# Substitutions in an antibody Fv against rat diazepam-binding inhibitor-like 5

Target, diazepam-binding inhibitor-like 5 from Rattus norvegicus: MSQVEFEMACASLKQLKGPLSDQEKLLVYSFYKQATQGDCNIPVPPATDVKAKAKWEAWMVNKGMSKMDAMRIYIAKVEELKKNETC

Starting Fv, with heavy chain (HC) and light chain (LC) each numbered sequentially: VH: EVQLVQSGAEVKKPGASVKVSCKASGYTSTHSRIHWVRQAPGQGLEWIGGILTWAGYTKYRQKFQGRVTMTADTSTSTVYMELSSLRSEDTAVYYCARLSRMYVKMNGVLALAVWGQGTLVTVSS VL: DVQVTQSPSSLSASVGDRVTITCRSSQSLIDIQGHNDLSWYLHKPGKAPQLLIYEGSTLQSGVPDRFSGSGSGTDFTLTISSLQPEDFATYYCMQWKGWILTFGQGTKVEIK

Modelled complex:
């Protein structure tokens, strides 16, 4: 559980070649935000901005999760995505 | 409209395990928080633990740590709670509930707005 | 560890009475956005719990307006302005600051 491992996972994610599903994108985003900024601290976006609202919703549901747990989940998810890409 | 439908009542002997299911219907967000709460006869509501679906992240009340496992099957929108090494004190009605996003002006808060119907688990010799 | 304590544990009342139940938290329940992570629930035997009030004072959709919540931080109150026959039940406050949920011990409201 180190900041270095988290930063390496972030870099690895950028190097993935195939597209992520919308669900995978939202999961990764939500844990990244929780890991870097903690609990969601912004107002709900306008309903007309569907992508921003979905991102906000995914981050909001993580409320109460420690930054460290969020980093661990993020790292684990990135490793899963790396394994799946060669298939 | 999200609805939570739980599996039926169970009768178990001490030392056995029970696995209760909680199936969501309707639209669900990218991931959800499902919590399990029980009420033993003559007792109040007791939180057991919760799961963040799609991520599989779980947190359990200390007293259940080591005896409870929560899992999610996203393909069927179903969450499971398994409680092992059952004792008579585990006789209770078990509820699943979704920690739902609620709004206050332009901000979000969370509350247990959607509950399953409950599952009676009876542990008797 | 956040603890919440309700008072009283039980009370007897008649239809039409004003009922007040308190909930005290060992820590402030105000979150980073300034909202209280406390909700109130009604529970009757054989039925699922029902959300009444969230964020300390916001009434859930479909809940009669005789129910109200007040307070902030560590001290919260649920009020039933004129008790109805269907209101005889056990009431719980719950905190959810953090990932751990804690219910109060409950307040049973009985017919006098």
């Amino acid at each position: 559980m180190s900041q270095v491992e988290f930063e390496m996972a972030c870099a690895s994610l950028k190097q993935l070649k195939g597209p992520l599903s919308d669900q995978e994108k939202l999961l990764v985003y939500s844990f990244y935000k929780q890991a870097t900024q903690g609990d969601c601290n912004i107002p709900v976006p306008p309903a007309t901005d569907v992508k921003a609202k979905a991102k906000w919703e995914a981050w909001m549901v993580n409320k109460g999760m420690s930054k460290m747990d969020a980093m661990r989940i993020y790292i684990a998810k990135v490793e899963e995505l790396k394994k799946n890409e060669t298939c | 409209e999200v609805q939570l439908v739980q599996s039926g009542a169970e009768v178990k002997k001490p030392g056995a395990s029970v696995k209760v299911s909680c199936k969501a219907s309707g639209y669900t967000s990218t991931h959800s928080r499902i919590h399990w709460v029980r009420q033993a006869p003559g007792q109040g509501l007791e939180w057991i633990g919760g799961i963040l679906t799609w991520a599989g992240y779980t947190k359990y009340r200390q007293k259940f740590q080591g005896r409870v496992t929560m899992t999610a099957d996203t393909s069927t929108s179903t969450v499971y709670m398994e409680l092992s090494s059952l004792r008579s004190e585990d006789t209770a009605v078990y509820y699943c509930a979704r920690l739902s996003r609620m709004y206050v002006k332009m901000n979000g808060v969370l509350a247990l707005a959607v509950w399953g119907q409950g599952t009676l688990v009876t542990v008797s010799s | 560890d956040v603890q919440v304590t309700q008072s009283p544990s039980s009370l007897s009342a008649s239809v039409g009475d004003r009922v007040t139940i308190t909930c005290r938290s060992s820590q402030s329940l105000i979150d980073i956005q300034g909202h209280n992570d406390l909700s109130w629930y009604l529970h009757k035997p054989g039925k699922a719990p029902q959300l009444l009030i969230y964020e300390g004072s916001t009434l859930q959709s479909g809940v009669p307006d005789r129910f109200s919540g007040s307070g902030s931080g560590t001290d919260f109150t649920l009020t039933i302005s004129s008790l109805q026959p269907e209101d005889f039940a056990t009431y719980y406050c719950m905190q959810w600051k953090g990932w751990i949920l804690t219910f109060g011990q409950g307040t049973k409201v009985e017919i006098k």

Nothing here is measured in a lab: the structures are predicted, and each effect reflects how a model rates the interface.

## The HC loops facing the target's helices

Round 1 tries HC L52→H and HC W54→T in CDR-H2. Per the model, the pair probably leaves recognition of the target intact. HC H52 lies against target F31, as the leucine does, and adds a hydrogen bond to target N62, while the much smaller HC T54 still reaches target L27. Nearby, HC H31 loses some contacts, which may offset the new bond. Neither substitution is kept.

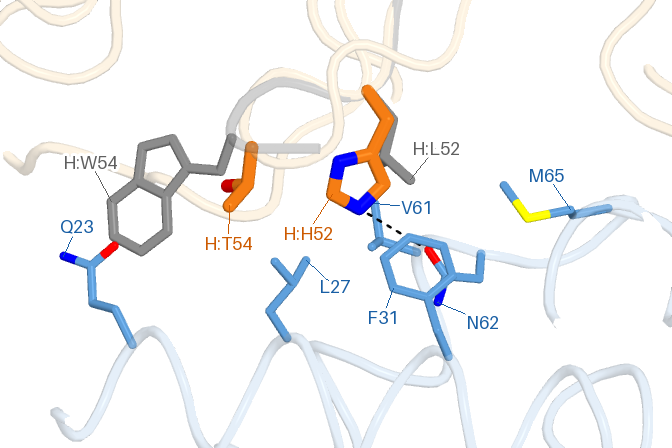
HC L52→H and W54→T near target L27, F31 and N62, with old side chains gray, new ones orange and target residues blue. The close-ups each come from a single predicted structure, whose polar contacts are dashed; only those that persist from model to model count as bonds in the text.

Round 2 pairs HC R33→V in CDR-H1 with LC W96→A in CDR-L3, leaving the predicted hold on the target about as it was. Valine cannot make the arginine's hydrogen bonds to the backbone of target V61 and K63, and alanine gives up the tryptophan's packing against K63. A new salt bridge from HC K59 to target D69 may compensate. The starting design stays.

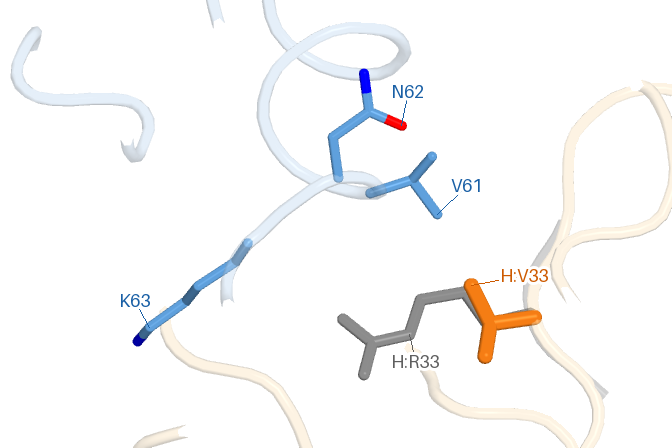
HC R33→V beside target V61, N62 and K63.

Round 3 puts HC T30→R and HC H31→M into CDR-H1. With both present, the binder's hold is expected to stay much the same. The arginine adds a hydrogen bond to target Q23. The histidine touches target L27, F31, A58 and V61, whereas the methionine keeps only A58, so gains and losses may cancel. The pair is dropped.

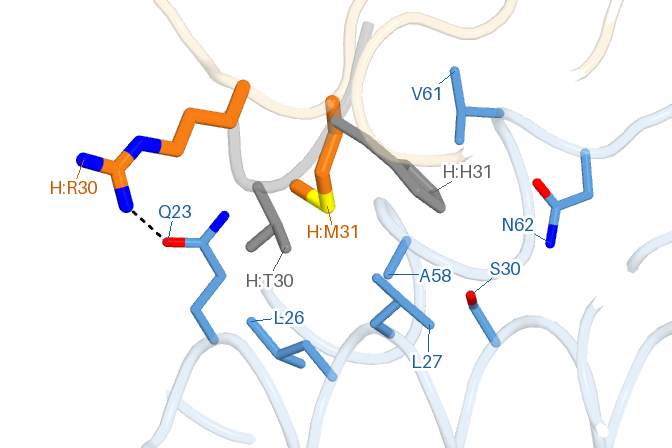
HC T30→R and H31→M with target Q23, L27, A58 and V61.

Round 4 combines HC H31→F with HC R101→I in CDR-H3, which appears beneficial to predicted binding. The phenylalanine rests on target V61, without the histidine's hydrogen bond to the backbone of target A58. The isoleucine forfeits a salt bridge with target E57, but still packs against E57 and M60 and now reaches W56. Nonpolar side chains plausibly suit this partly hydrophobic helix, though neither substitution can take sole credit. Both carry forward in the best design so far.

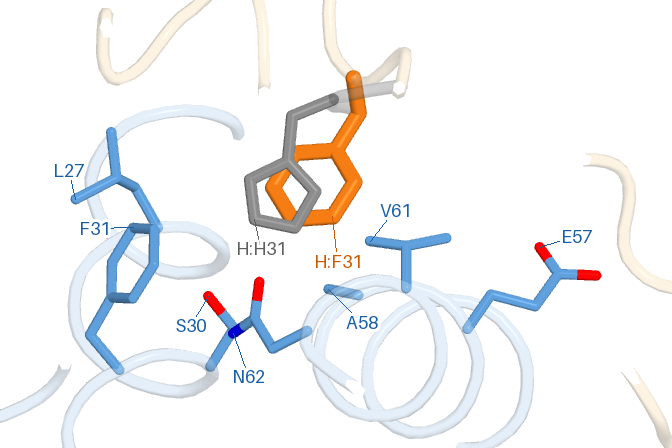
HC H31→F among target L27, F31, A58 and V61.

## CDR-H3 and the surfaces around target V44, M65 and I73

Round 5 makes HC M106→G and HC N107→G in CDR-H3. The model suggests that recognition is probably unchanged from the best design so far. Both original residues only graze target V44, and the glycines are similarly peripheral, so there seems to be little packing to lose. The pair is not adopted in this round.

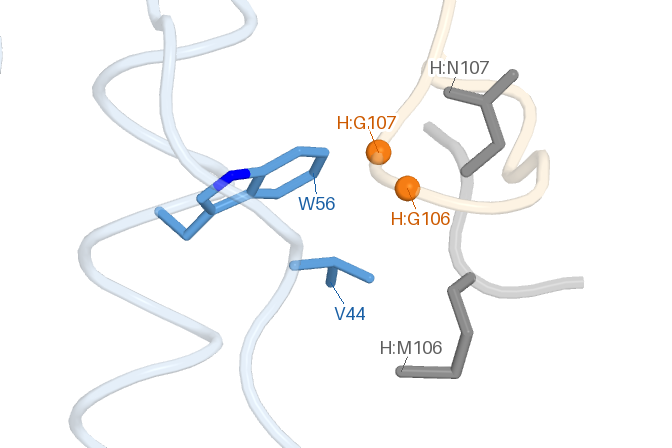
HC M106→G and N107→G near target V44 and W56.

Round 6 introduces LC D37→Q in CDR-L1 and LC W99→R in CDR-L3, leaving the predicted hold looser than in the best design so far. Neutral glutamine loses the aspartate's salt bridge to target K63. The tryptophan lies across target G64 and M65, but arginine only brushes G64, and HC L110 also comes off target M60. Removing a negative charge and adding a positive one near a target lysine may compound the lost packing. Both are discarded.

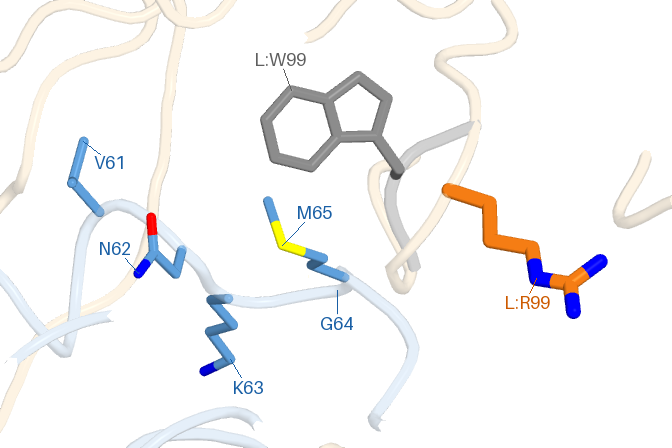
LC W99→R at target K63, G64 and M65.

Round 7 brings together HC F31→L, HC Y57→N and LC W99→H. With these in place, the hold is predicted to loosen. The leucine keeps target V61 and adds A58. In CDR-H2, the asparagine retains target I73 but loses the tyrosine's packing on M65 and D69 and its hydrogen bond to D69. The histidine covers target M65 but not G64, and HC L110 again leaves target M60. Thinner packing in this region is a possible cause, but no substitution is isolated. None is kept.

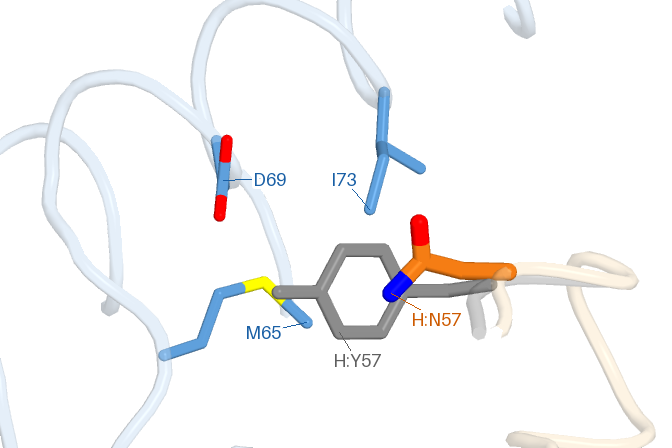
HC Y57→N facing target M65, D69 and I73.

Round 8 tests HC A55→I and HC M106→W, which appear inconsequential for modelled binding. The isoleucine extends the alanine's contact with target F31 to L27 and I73. HC W106 forms a backbone-to-backbone hydrogen bond with target V44, which methionine only skims. Losses elsewhere, including the salt bridge from HC K59 to target D69, may balance these gains. The pair is set aside.

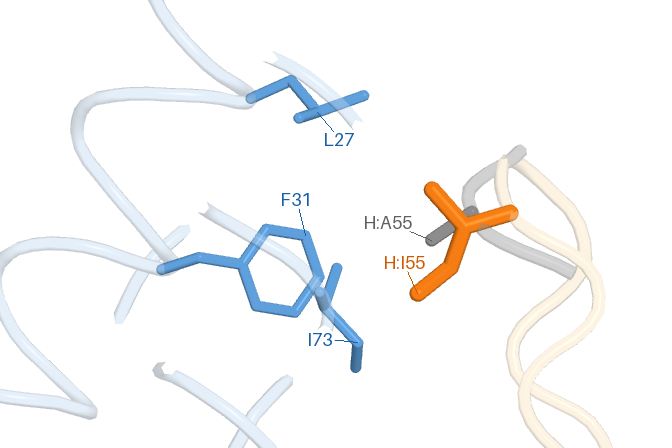
HC A55→I against target L27, F31 and I73.

Round 9 makes HC W54→E, Y57→V and Y103→I. According to the model, recognition probably survives intact. The glutamate keeps target L27 but not L26, the valine keeps only target I73, and the isoleucine holds target V44 and W56 while losing K53 and E57. HC F31 gains packing on target L26 and L27, but the contacts do not fully explain why so much loss is tolerated. The round 4 design stays.

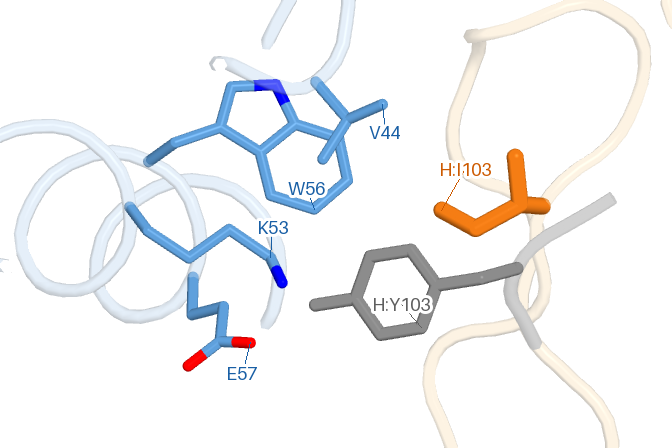
HC Y103→I with target V44, K53, W56 and E57.

## The target's C40–V44 loop and Q23–F31 helix

Round 10 repeats HC M106→G and HC N107→G, adding LC Q33→N in CDR-L1. This leaves the predicted hold slightly tighter than in the best design so far. The glycines still make only glancing contact. The shorter asparagine keeps the hydrogen bond to the backbone of target C40 but gives up N41 and I42. Comparison with round 5 points to LC N33, alone or together with the glycines, although the contacts do not show why. All three carry forward.

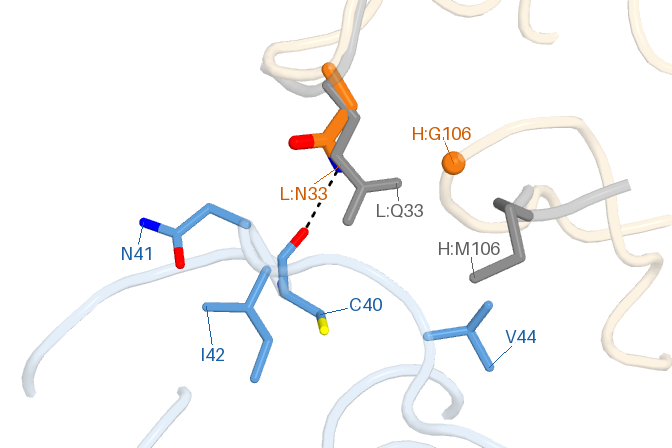
LC Q33→N and HC M106→G along target C40, N41, I42 and V44.

Round 11 tries HC W54→V alone. Provided it is present, the hold is expected to tighten slightly. The tryptophan sits on target L26 and L27, whereas valine sits on L27 and F31, with no other contact changing. A compact, branched hydrophobic side chain may fit this patch better than a large ring, or than the polar threonine and glutamate tried in combinations. The valine is kept.

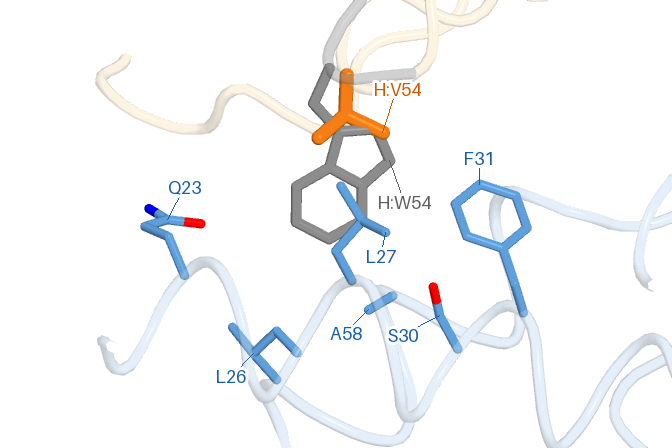
HC W54→V beside target L26, L27 and F31.

Round 12 pairs HC T30→I with LC W96→Q, which appears slightly beneficial to computed binding. The isoleucine packs against target Q23, which threonine hardly reaches. The glutamine gives up the tryptophan's contact with target K63, while HC L110 picks up that lysine and LC I32 meets target N41. Added packing at Q23 or a resettling of neighboring loops could be responsible. Both substitutions join the best design so far.

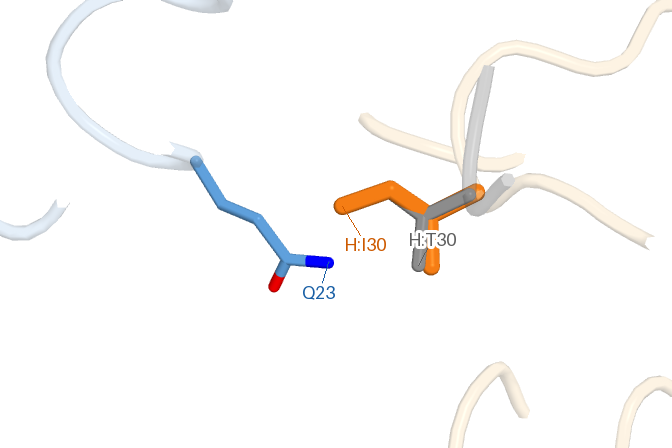
HC T30→I next to target Q23.

## Around target M60, K63 and G64

Round 13 changes CDR-L3 with LC Q96→S, W99→F and I100→L. Per the model, recognition is probably preserved. Phenylalanine covers target G64 and M65 as tryptophan does, suggesting that a smaller nonpolar ring suffices. The serine only grazes target K63, and LC position 100 makes no steady contact with either side chain. None is carried forward.

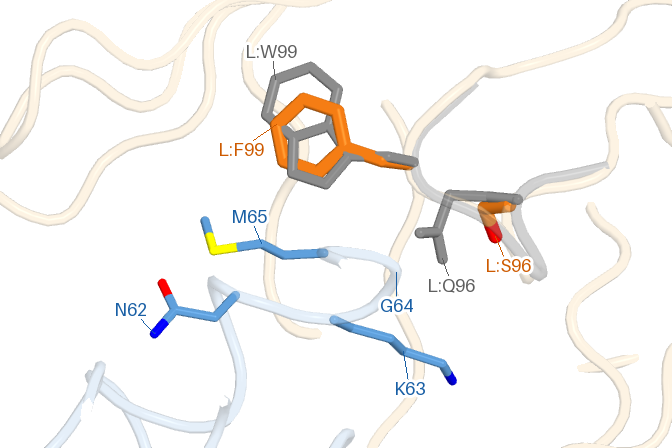
LC Q96→S and W99→F near target K63, G64 and M65.

Round 14 combines the reversal HC I30→T with LC D31→N, leaving the modelled hold about where it was. The threonine hydrogen-bonds to target Q23 in place of packing on it. The asparagine loses the aspartate's salt bridge to target K63, but the backbones of LC Q96 and K97 gain hydrogen bonds to that lysine, which may make up the difference. The round 12 design stays.

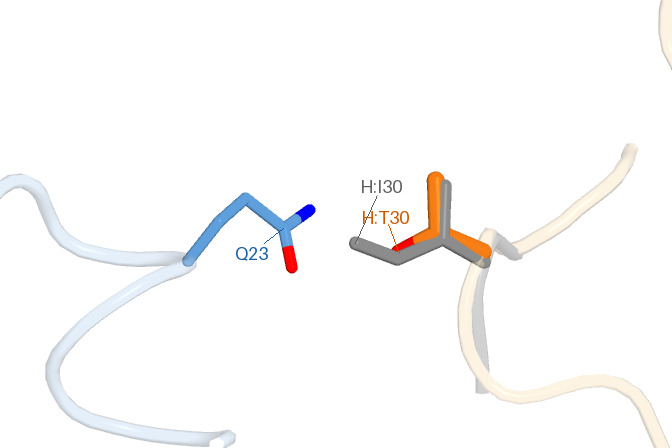
HC I30→T next to target Q23.

Round 15 installs LC Q96→F and LC W99→F. With both present, the hold is predicted to remain steady. LC F96 packs against target K63, where glutamine has no lasting contact, while LC F99 keeps target M65 but not G64. Restoring a ring at LC position 96 brings no evident advantage in this pairing, and neither substitution is kept.

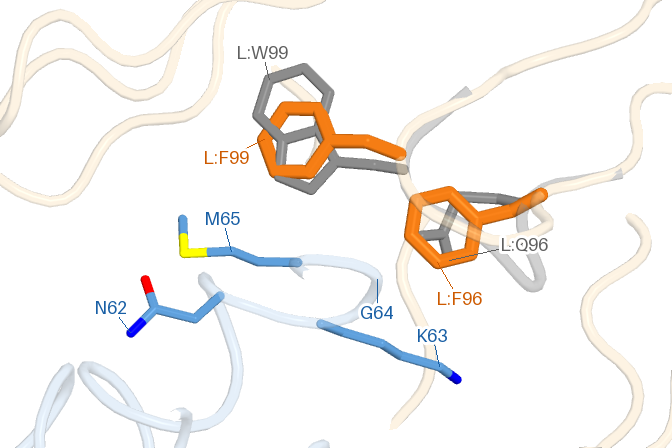
LC Q96→F and W99→F at target K63, G64 and M65.

Round 16 tries HC G106→F, HC L110→V and LC K97→D, a set that appears detrimental to predicted binding. The phenylalanine gains packing on target N41, I42 and P43. However, the shorter valine keeps target K63 while losing M60, and the aspartate loses the lysine's light touch on target K63 and G64. LC I32 also comes off target N41, perhaps displaced by the new ring. Lost M60 packing, shared with rounds 6 and 7, is a plausible but unproven cause. The set is rejected.

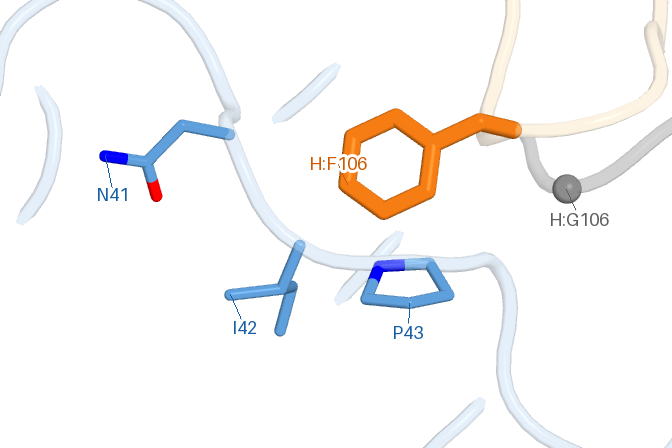
HC G106→F by target N41, I42 and P43.

Round 17 makes HC I101→N alone, and the model indicates that recognition is probably unaffected. The isoleucine touches target W56, E57 and M60, while asparagine keeps only M60. The wider hydrophobic contact therefore seems dispensable here, a reason not to credit it with the gain in round 4. The isoleucine stays.

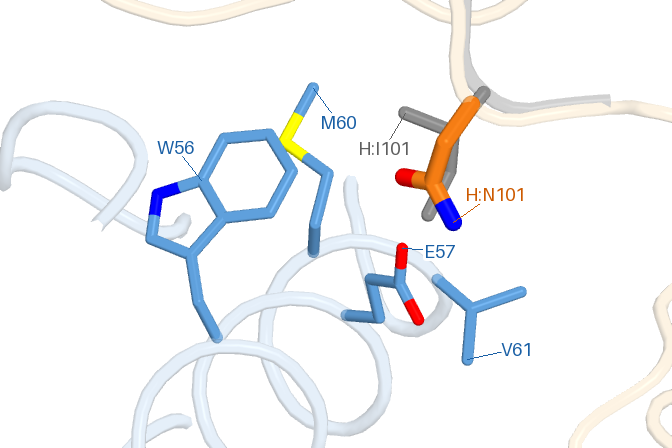
HC I101→N facing target W56, E57 and M60.

Round 18 tests LC G98→V, which leaves the predicted hold essentially as it was. Either residue only brushes target G64, so the added side chain seems to find nothing useful to pack against. The glycine stays.

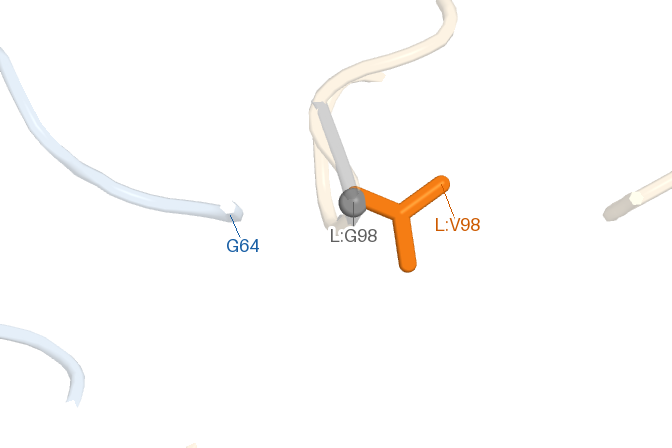
LC G98→V near target G64.

## The interface as a whole

The best design overall is the one from round 12, with a confidently modelled interface and far better predicted binding than the start. It carries HC T30→I, H31→F, W54→V, R101→I, M106→G and N107→G, plus LC Q33→N and W96→Q.

Its sequence: VH: EVQLVQSGAEVKKPGASVKVSCKASGYTSIFSRIHWVRQAPGQGLEWIGGILTVAGYTKYRQKFQGRVTMTADTSTSTVYMELSSLRSEDTAVYYCARLSIMYVKGGGVLALAVWGQGTLVTVSS VL: DVQVTQSPSSLSASVGDRVTITCRSSQSLIDINGHNDLSWYLHKPGKAPQLLIYEGSTLQSGVPDRFSGSGSGTDFTLTISSLQPEDFATYYCMQQKGWILTFGQGTKVEIK

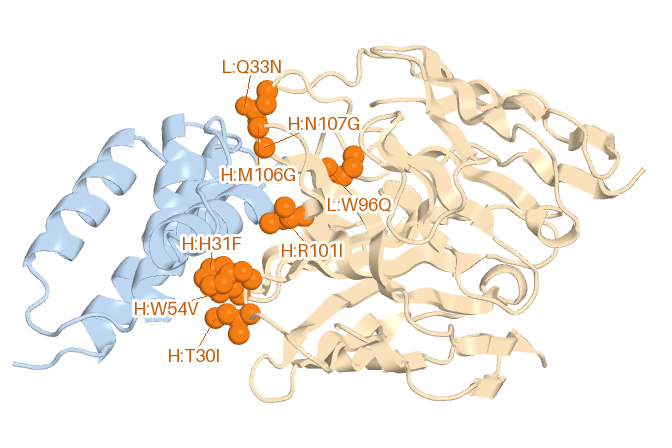
The final complex, with the target pale blue, the binder pale orange and side chains that differ from the start as orange spheres.

The predictions favor nonpolar side chains against the target's helices: HC I30 on target Q23, HC F31 on L26, L27 and A58, and a compact HC V54 on L27 and F31. Of these, only the valine shows a benefit in isolation, and a slight one. HC I101, Y103 and L110 cover the target's W56–M60 stretch, with leucine at HC 110 long enough to reach M60. HC Y57 and K59 engage target D69, although the tyrosines at HC 57 and 103 are replaceable in one combination, and HC 101 accepts asparagine.

At the target's loops, the favored arrangement has a nonpolar aromatic residue, tryptophan or phenylalanine, at LC 99 over target M65, and acidic LC D31 and D37 around target K63. A short amide at LC 33 bonds to the backbone of target C40. HC 106 and 107 need no side chain, and LC 96 tolerates a wide range.

The predictions argue against combinations that put arginine or histidine at LC 99, remove the charge at LC 37 or shorten HC L110, though none of these is tested alone. The contact to watch most closely is HC L110 on target M60, because every variant with weaker predicted binding loses it.